# Mutational analysis of a nanobody designed against XisI

The target was the XisI protein from Chloroflexota.

Target sequence: MDRIDDYVEVVRHAVADYANATTFQASTFFSQDDEHDIYSVIVVPDLPRPFPARVVVMARIVGENIVIDEDTTDRPLYEALLRRGIPREKIILAYAGEQPPASN

Starting nanobody, numbered sequentially along the chain: QVQLQESGGGLVQAGGSLRLSCAASGRGFSDYVMGWFRQAPGKEREFVAAISRSGGKTYDADSVKGRFAISRDNAKNTVYLQMNSLKPEDTAVYYCAALFPLFRPSLIELYVYWGQGTQVTVSS

Predicted structure:
Amino acid sequence: MDRIDDYVEVVRHAVADYANATTFQASTFFSQDDEHDIYSVIVVPDLPRPFPARVVVMARIVGENIVIDEDTTDRPLYEALLRRGIPREKIILAYAGEQPPASN
Amino acid sequence: QVQLQESGGGLVQAGGSLRLSCAASGRGFSDYVMGWFRQAPGKEREFVAAISRSGGKTYDADSVKGRFAISRDNAKNTVYLQMNSLKPEDTAVYYCAALFPLFRPSLIELYVYWGQGTQVTVSS
């Protein structure tokens, strides 16, 4: 079994945990695109909306790496991935300016 | 939906203290993370401190750590900033603001309700 396939399940569950409860005056939704290995949580505020719907966290699998494109939380997703056994060197904090590996 | 009004600013000598208050009206004050920001002339508005909904966790910018203390009283719908050991570089307009609880408190762009600000001037 490919080790990155093991990480897909870990990443999906870690991201989905950010959508497990209804928040005050807003709803959170887990969303995934299996064709592109993208996992995200979106927040939608109740009406009248004080802010537009937006991404809370977003991770995607690119080659052998996990790229975190967005993290607006005070409980960083990468720490959750580390606790779940993902090596730090596999995690790219794109939202913080880390560069994904170049293709080839 | 939440309206915020700061008070307690003024002129103070270096080394002195001030206590800022931010009174909230409207619904749901106790469900927001509350923050203080400041803006000096010619500078961008910057994070100062934030406090969790319950008051159990606080966040401080490095520049004020150990000198400023944020607190809240949910029964009075009020958040406070105790400012000690004031320096001339603390001179700014201070703003209180409210954030939905899932967001990182230092991200200024995610705060949804803002007060009008109160001037703090620290003379040398």

All structures and binding effects were predicted computationally rather than measured.

## CDR3 and the neighbouring loops

The first variant changed binder leucine 107 to proline, at a CDR3 position that rested against target Thr72. With this mutation in place, the binder was predicted to fall far short of the parent sequence. No reliable complex was obtained, possibly because proline restricted the loop's backbone.

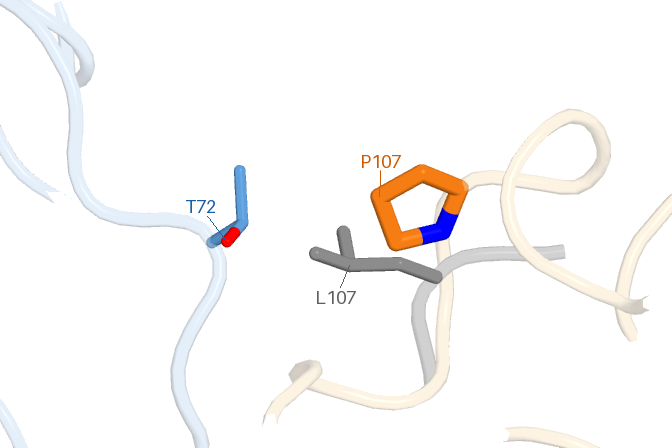
Leucine 107 to proline beside target Thr72, with the old side chain in gray, the new one in orange and the target in blue. Throughout, dashed lines are the polar contacts of just the one model drawn; the description keeps to bonds found in a majority of the models.

The next variant combined tyrosine 32 to leucine, leucine 102 to valine and phenylalanine 103 to tyrosine. In CDR1, Tyr32 had touched target Phe24; in CDR3, Leu102 had met target Thr23, Val43 and Val56, and Phe103 target Val43, Phe51, Arg54 and Thr72. The net result was much poorer predicted binding. The binder could not be placed confidently, and no single mutation could be blamed.

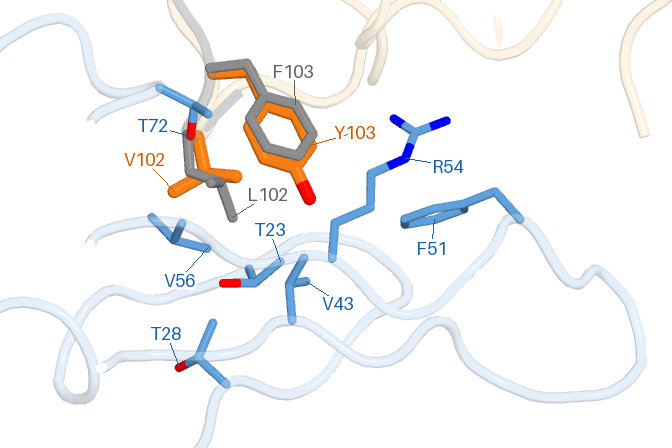
Phenylalanine 103 to tyrosine and leucine 102 to valine, near target Thr23, Val43, Phe51, Arg54, Val56 and Thr72.

Tyrosine 59 to phenylalanine, in CDR2, was tested with phenylalanine 100 to valine and tyrosine 113 to tryptophan, in CDR3. Binder Phe100 had lain against target Gln25, Pro50 and Phe51, while the tyrosines only grazed target Asp74 and Pro50, respectively. Predicted binding under these mutations was impaired. The binding mode was unresolved, leaving loss of the Phe100 ring as only one possible cause.

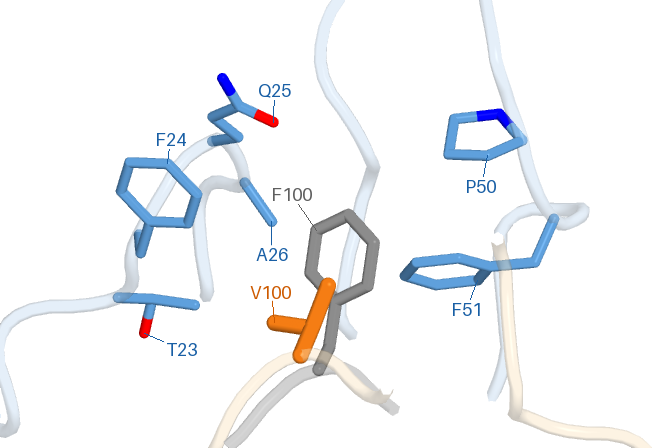
Phenylalanine 100 to valine, near target Phe24, Gln25, Pro50 and Phe51.

Binder proline 105, a CDR3 residue in marginal contact with target Asp74, was changed to leucine. The prediction was a far worse binder. No dependable pose emerged, and so slight a contact did not explain the loss; the proline may instead have shaped the loop.

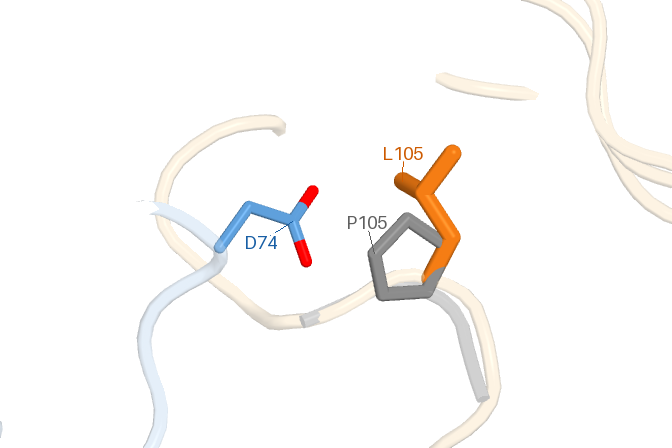
Proline 105 to leucine, beside target Asp74.

## Target Phe24 and the backbone from Asp71 to Thr73

Aspartate 31 to glutamine, tyrosine 32 to phenylalanine and arginine 104 to lysine were introduced together. Both CDR1 residues had touched target Phe24. Binder Arg104 had hydrogen-bonded to the backbone of target Asp71 and Thr73, leaned on Thr73 and shared a main-chain hydrogen bond with Thr72. Once mutated, the binder was expected to grip more loosely than the parent sequence. The Phe24 contacts survived, but Lys104 kept only the main-chain bond, while binder Leu102 lost target Val43 and binder Phe103 lost target Thr72. Lysine's amine probably could not bridge backbone carbonyls as arginine's broader guanidinium group did.

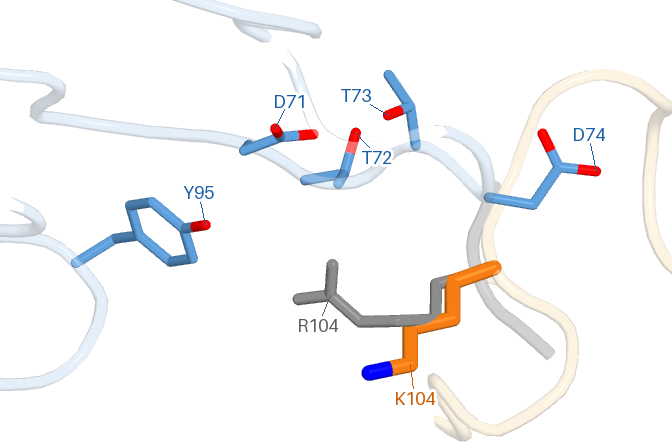
Arginine 104 to lysine, near target Asp71, Thr72, Thr73, Asp74 and Tyr95.

Arginine 104 to lysine was then tested alone, isolating the residue bonded to that stretch of target backbone. With lysine in place, the modelled binder underperformed the parent sequence. Its pose was uncertain, but the result suggested that this mutation could account for the preceding loss.

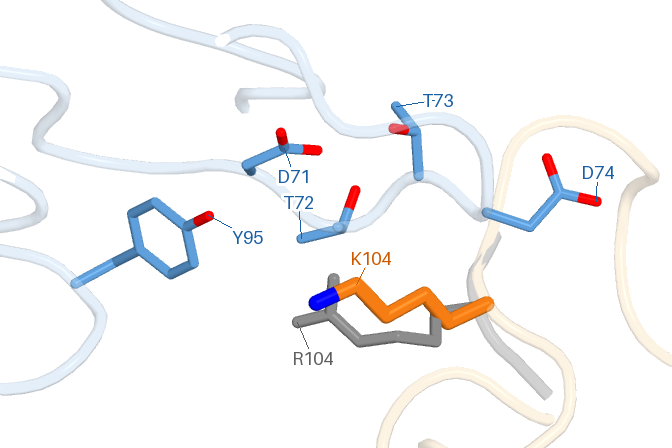
Arginine 104 to lysine, with target Asp71 through Asp74 and Tyr95.

Tyrosine 32 to phenylalanine was also isolated, removing the hydroxyl from a binder ring that met target Phe24. On balance, predicted binding was essentially unaffected, and the parent sequence was retained. Phenylalanine made the same contact, so the hydroxyl seemed dispensable.

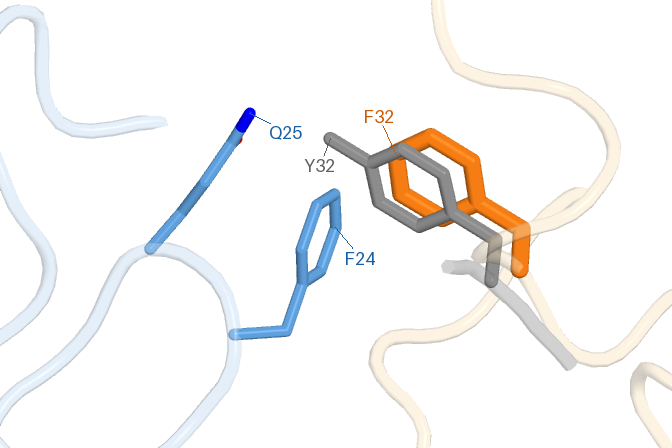
Tyrosine 32 to phenylalanine, beside target Phe24 and Gln25.

## The surface around target Arg54

Binder leucine 110, which sat against target Arg54 and Thr72 in CDR3, was changed to isoleucine. Computed binding under this mutation was severely impaired. No convincing complex formed; because the two residues are isomers, branching nearer the backbone was a likelier cause than size.

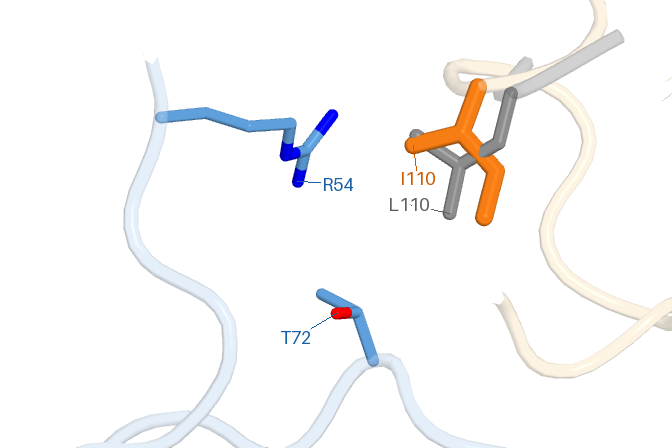
Leucine 110 to isoleucine, beside target Arg54 and Thr72.

Phenylalanine 103 to isoleucine replaced the binder ring that contacted target Val43, Phe51, Arg54 and Thr72. The prediction was a better binder, and this variant became the parent sequence. Of those contacts, Ile103 kept only Arg54. Binder Leu102 left target Val43 and Val56 but gained a main-chain hydrogen bond with target Asp74, and binder Arg104 lost its bond to target Thr73. The smaller side chain may have let the loop settle into a more favorable backbone pairing.

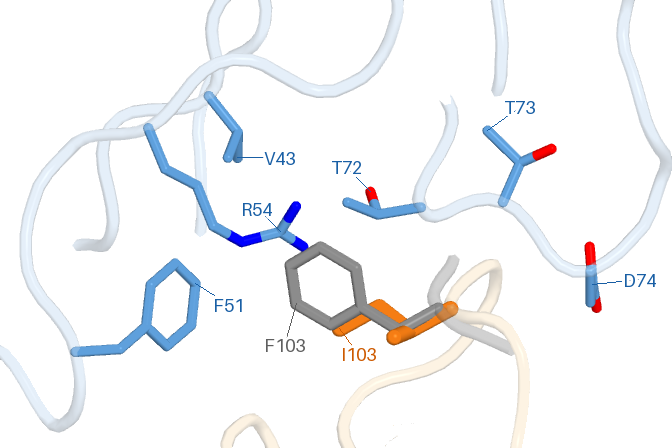
Phenylalanine 103 to isoleucine, near target Val43, Phe51, Arg54 and Thr72 through Asp74.

## CDR3 against target Ala21 to Phe24 and Pro50

Leucine 102 to threonine, valine 112 to isoleucine and tyrosine 113 to tryptophan were made in the new parent sequence. Binder Leu102 had touched target Ala21 and bonded to Asp74, binder Val112 had met target Pro50 and Phe51, and binder Tyr113 had brushed Pro50. Once these mutations were made, the binder was expected to hold the target far more loosely. It could not be positioned reliably. A shorter, polar residue at 102 was a plausible cause, though not isolated.

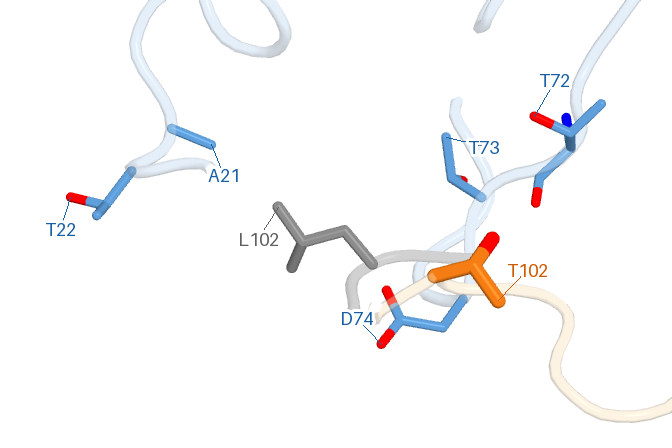
Leucine 102 to threonine, laid onto the earlier design's pose near target Ala21, Thr22 and Thr72 through Asp74.

Binder proline 101, which lay against target Phe24, was changed to methionine. With methionine in place, the binder was predicted to perform far below the parent sequence. No trustworthy pose resulted, perhaps because the rigid proline had organized this part of CDR3.

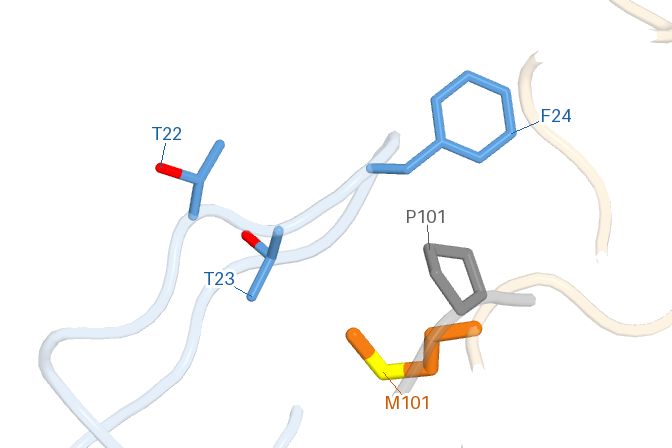
Proline 101 to methionine, laid onto the earlier design's pose near target Thr22, Thr23 and Phe24.

## CDR3 against target Arg54 and Thr72

Leucine 110 to isoleucine was retested in the Ile103 background, where the leucine still met target Arg54 and Thr72. The upshot was again much poorer predicted binding. The pose remained undefined, suggesting that the preference for leucine's shape had outlasted the change at 103.

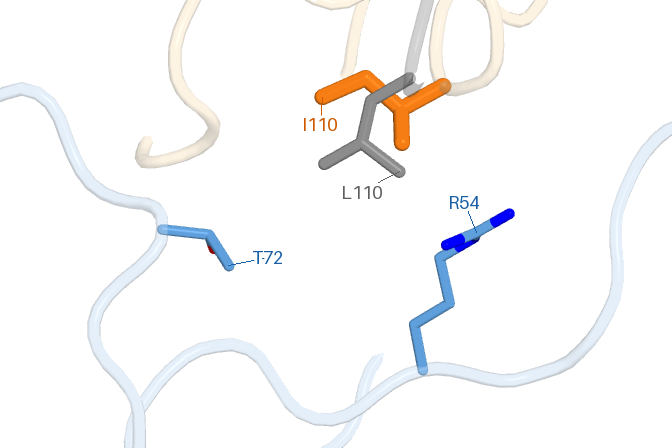
Leucine 110 to isoleucine, with target Arg54 and Thr72.

Another variant combined isoleucine 103 to valine, leucine 110 to lysine and tyrosine 113 to leucine. Binder Ile103 and Leu110 had both contacted target Arg54, Leu110 also met target Thr72, and binder Tyr113 scarcely reached target Pro50. Modelled binding under this combination was greatly impaired. No clear binding mode was found. Lysine might have been repelled by Arg54, although the mutations' effects could not be separated.

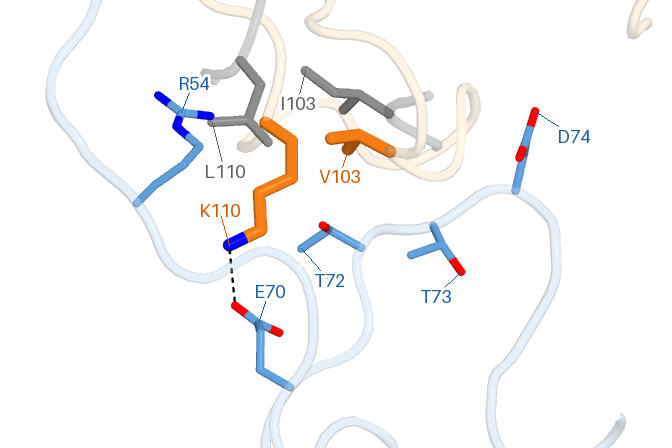
Isoleucine 103 to valine and leucine 110 to lysine, near target Arg54, Glu70 and Thr72 through Asp74.

Leucine 110 to glutamate put a negative charge where the binder had touched target Arg54 and Thr72. The computed result was a much worse binder. There was no reliable structure to show a salt bridge with Arg54, and the position seemed to need nonpolar fit more than complementary charge.

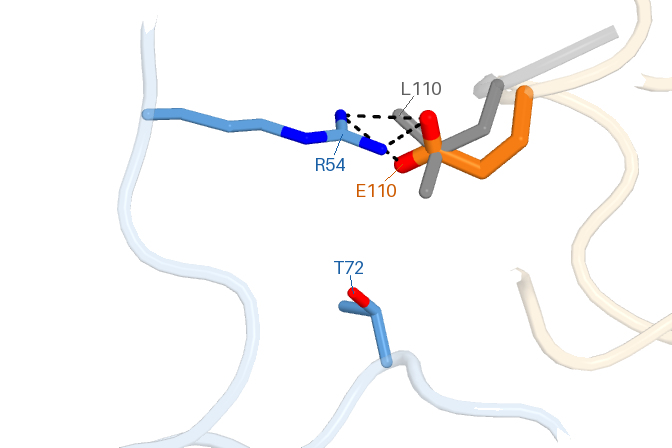
Leucine 110 to glutamate, beside target Arg54 and Thr72.

Leucine 107 to phenylalanine enlarged a binder side chain resting on target Thr72. Once it was made, the binder was predicted to grip much more weakly than the parent sequence. Its placement was uncertain; the ring may have been too bulky, which together with the proline result pointed to a need for leucine's shape.

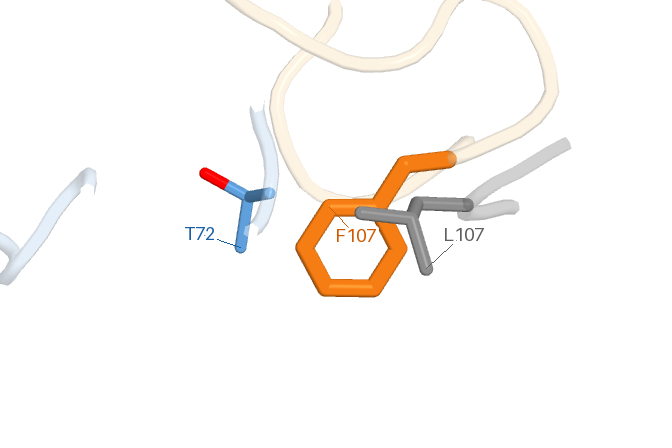
Leucine 107 to phenylalanine, beside target Thr72.

## The region of target Phe24 and Phe51

Binder aspartate 31, in CDR1 against target Phe24, was changed to asparagine. With asparagine in place, the binder was predicted to outbind the parent sequence, and the mutation was carried forward. Asn31 still touched Phe24, while binder Phe100 lost contact with target Gln25. These contacts did not explain the gain, although a neutral amide may be easier than a carboxylate to bury beside an aromatic ring.

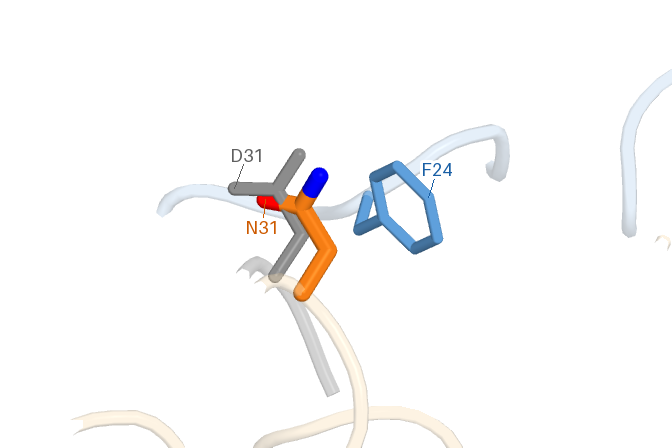
Aspartate 31 to asparagine, beside target Phe24.

Phenylalanine 100 to glutamine replaced a binder ring that now met target Phe24, Pro50 and Phe51. The overall effect was poorer predicted binding, and the variant was set aside. Gln100 hydrogen-bonded to the Phe24 backbone and touched Phe24 and Phe51, but not Pro50. Binder Pro101 shifted from target Phe24 to Thr22 and Thr23, and binder Leu102 gained target Ala21. The new bond apparently did not repay the lost aromatic packing.

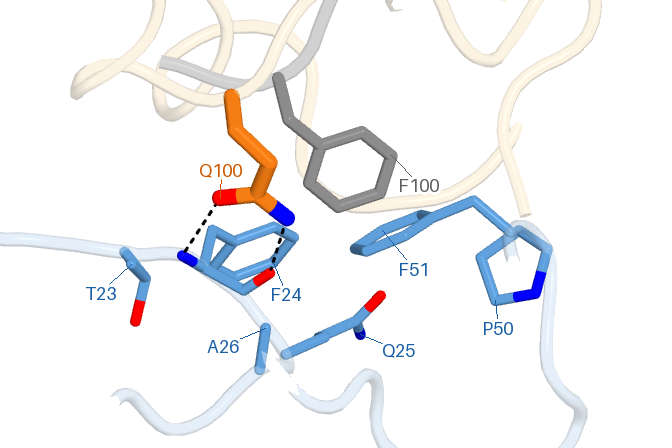
Phenylalanine 100 to glutamine, near target Thr23 through Ala26, Pro50 and Phe51.

Phenylalanine 100 to glutamine was then combined with leucine 102 to methionine and valine 112 to isoleucine. In the parent sequence, Phe100 met target Phe24, Pro50 and Phe51, Leu102 made only its main-chain bond with target Asp74, and Val112 touched target Pro50. Predicted binding under these mutations was improved, and all three were kept.

Gln100 and Pro101 of the binder behaved as in the preceding variant. Met102 retained the Asp74 bond and reached target Ala21, Thr23, Thr28 and Val56. Binder Ile112 covered target Pro50 and Phe51, and binder Tyr113 also settled against Pro50. The flexible methionine and larger isoleucine plausibly supplied packing that the glutamine variant had lacked, but no mutation could be credited individually.

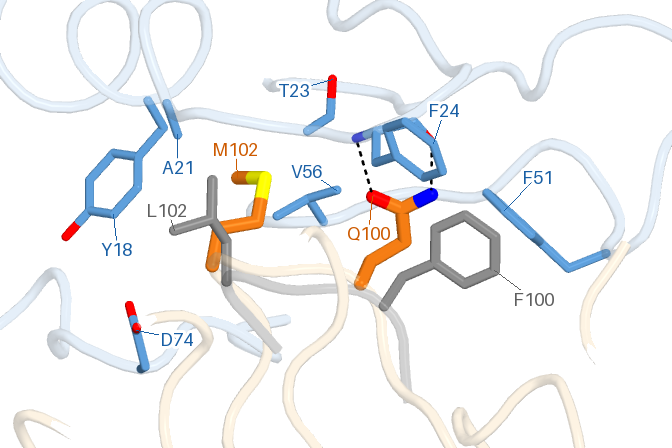
Leucine 102 to methionine and phenylalanine 100 to glutamine, near target Tyr18, Ala21, Thr23, Phe24, Phe51, Val56 and Asp74.

## The whole interface

This last variant was the best overall, with a confidently modelled interface and far better predicted binding than the starting nanobody. It carried aspartate 31 to asparagine, phenylalanine 100 to glutamine, leucine 102 to methionine, phenylalanine 103 to isoleucine and valine 112 to isoleucine.

Final sequence: QVQLQESGGGLVQAGGSLRLSCAASGRGFSNYVMGWFRQAPGKEREFVAAISRSGGKTYDADSVKGRFAISRDNAKNTVYLQMNSLKPEDTAVYYCAALQPMIRPSLIELYIYWGQGTQVTVSS

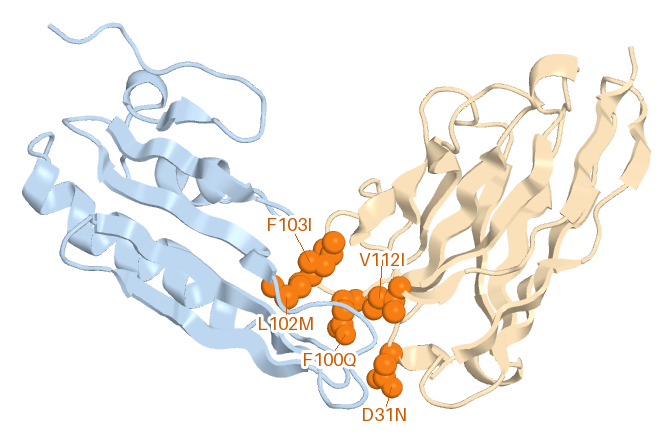
The final complex, with the target in pale blue, the binder in pale orange and side chains that differ from the start as orange spheres.

The predictions favored an interface carried by CDR3, pairing hydrogen bonds to the target's backbone with closely fitted nonpolar side chains. Binder position 104 called for arginine along target Asp71 to Thr73, position 107 for leucine against target Thr72, and position 110 for leucine against target Arg54 and Thr72. Isoleucine was preferred to phenylalanine at 103, possibly because it let binder residue 102 pair with target Asp74. Binder Gln100, Met102 and Ile112 were favored as a set. In CDR1, facing target Phe24, asparagine was preferred to aspartate at 31, and either tyrosine or phenylalanine served at 32.

The predictions argued against replacing binder Pro101 or Pro105, using lysine at 104, or introducing glutamine at 100 alone. They also disfavored proline or phenylalanine at 107, and isoleucine or a charged side chain at 110.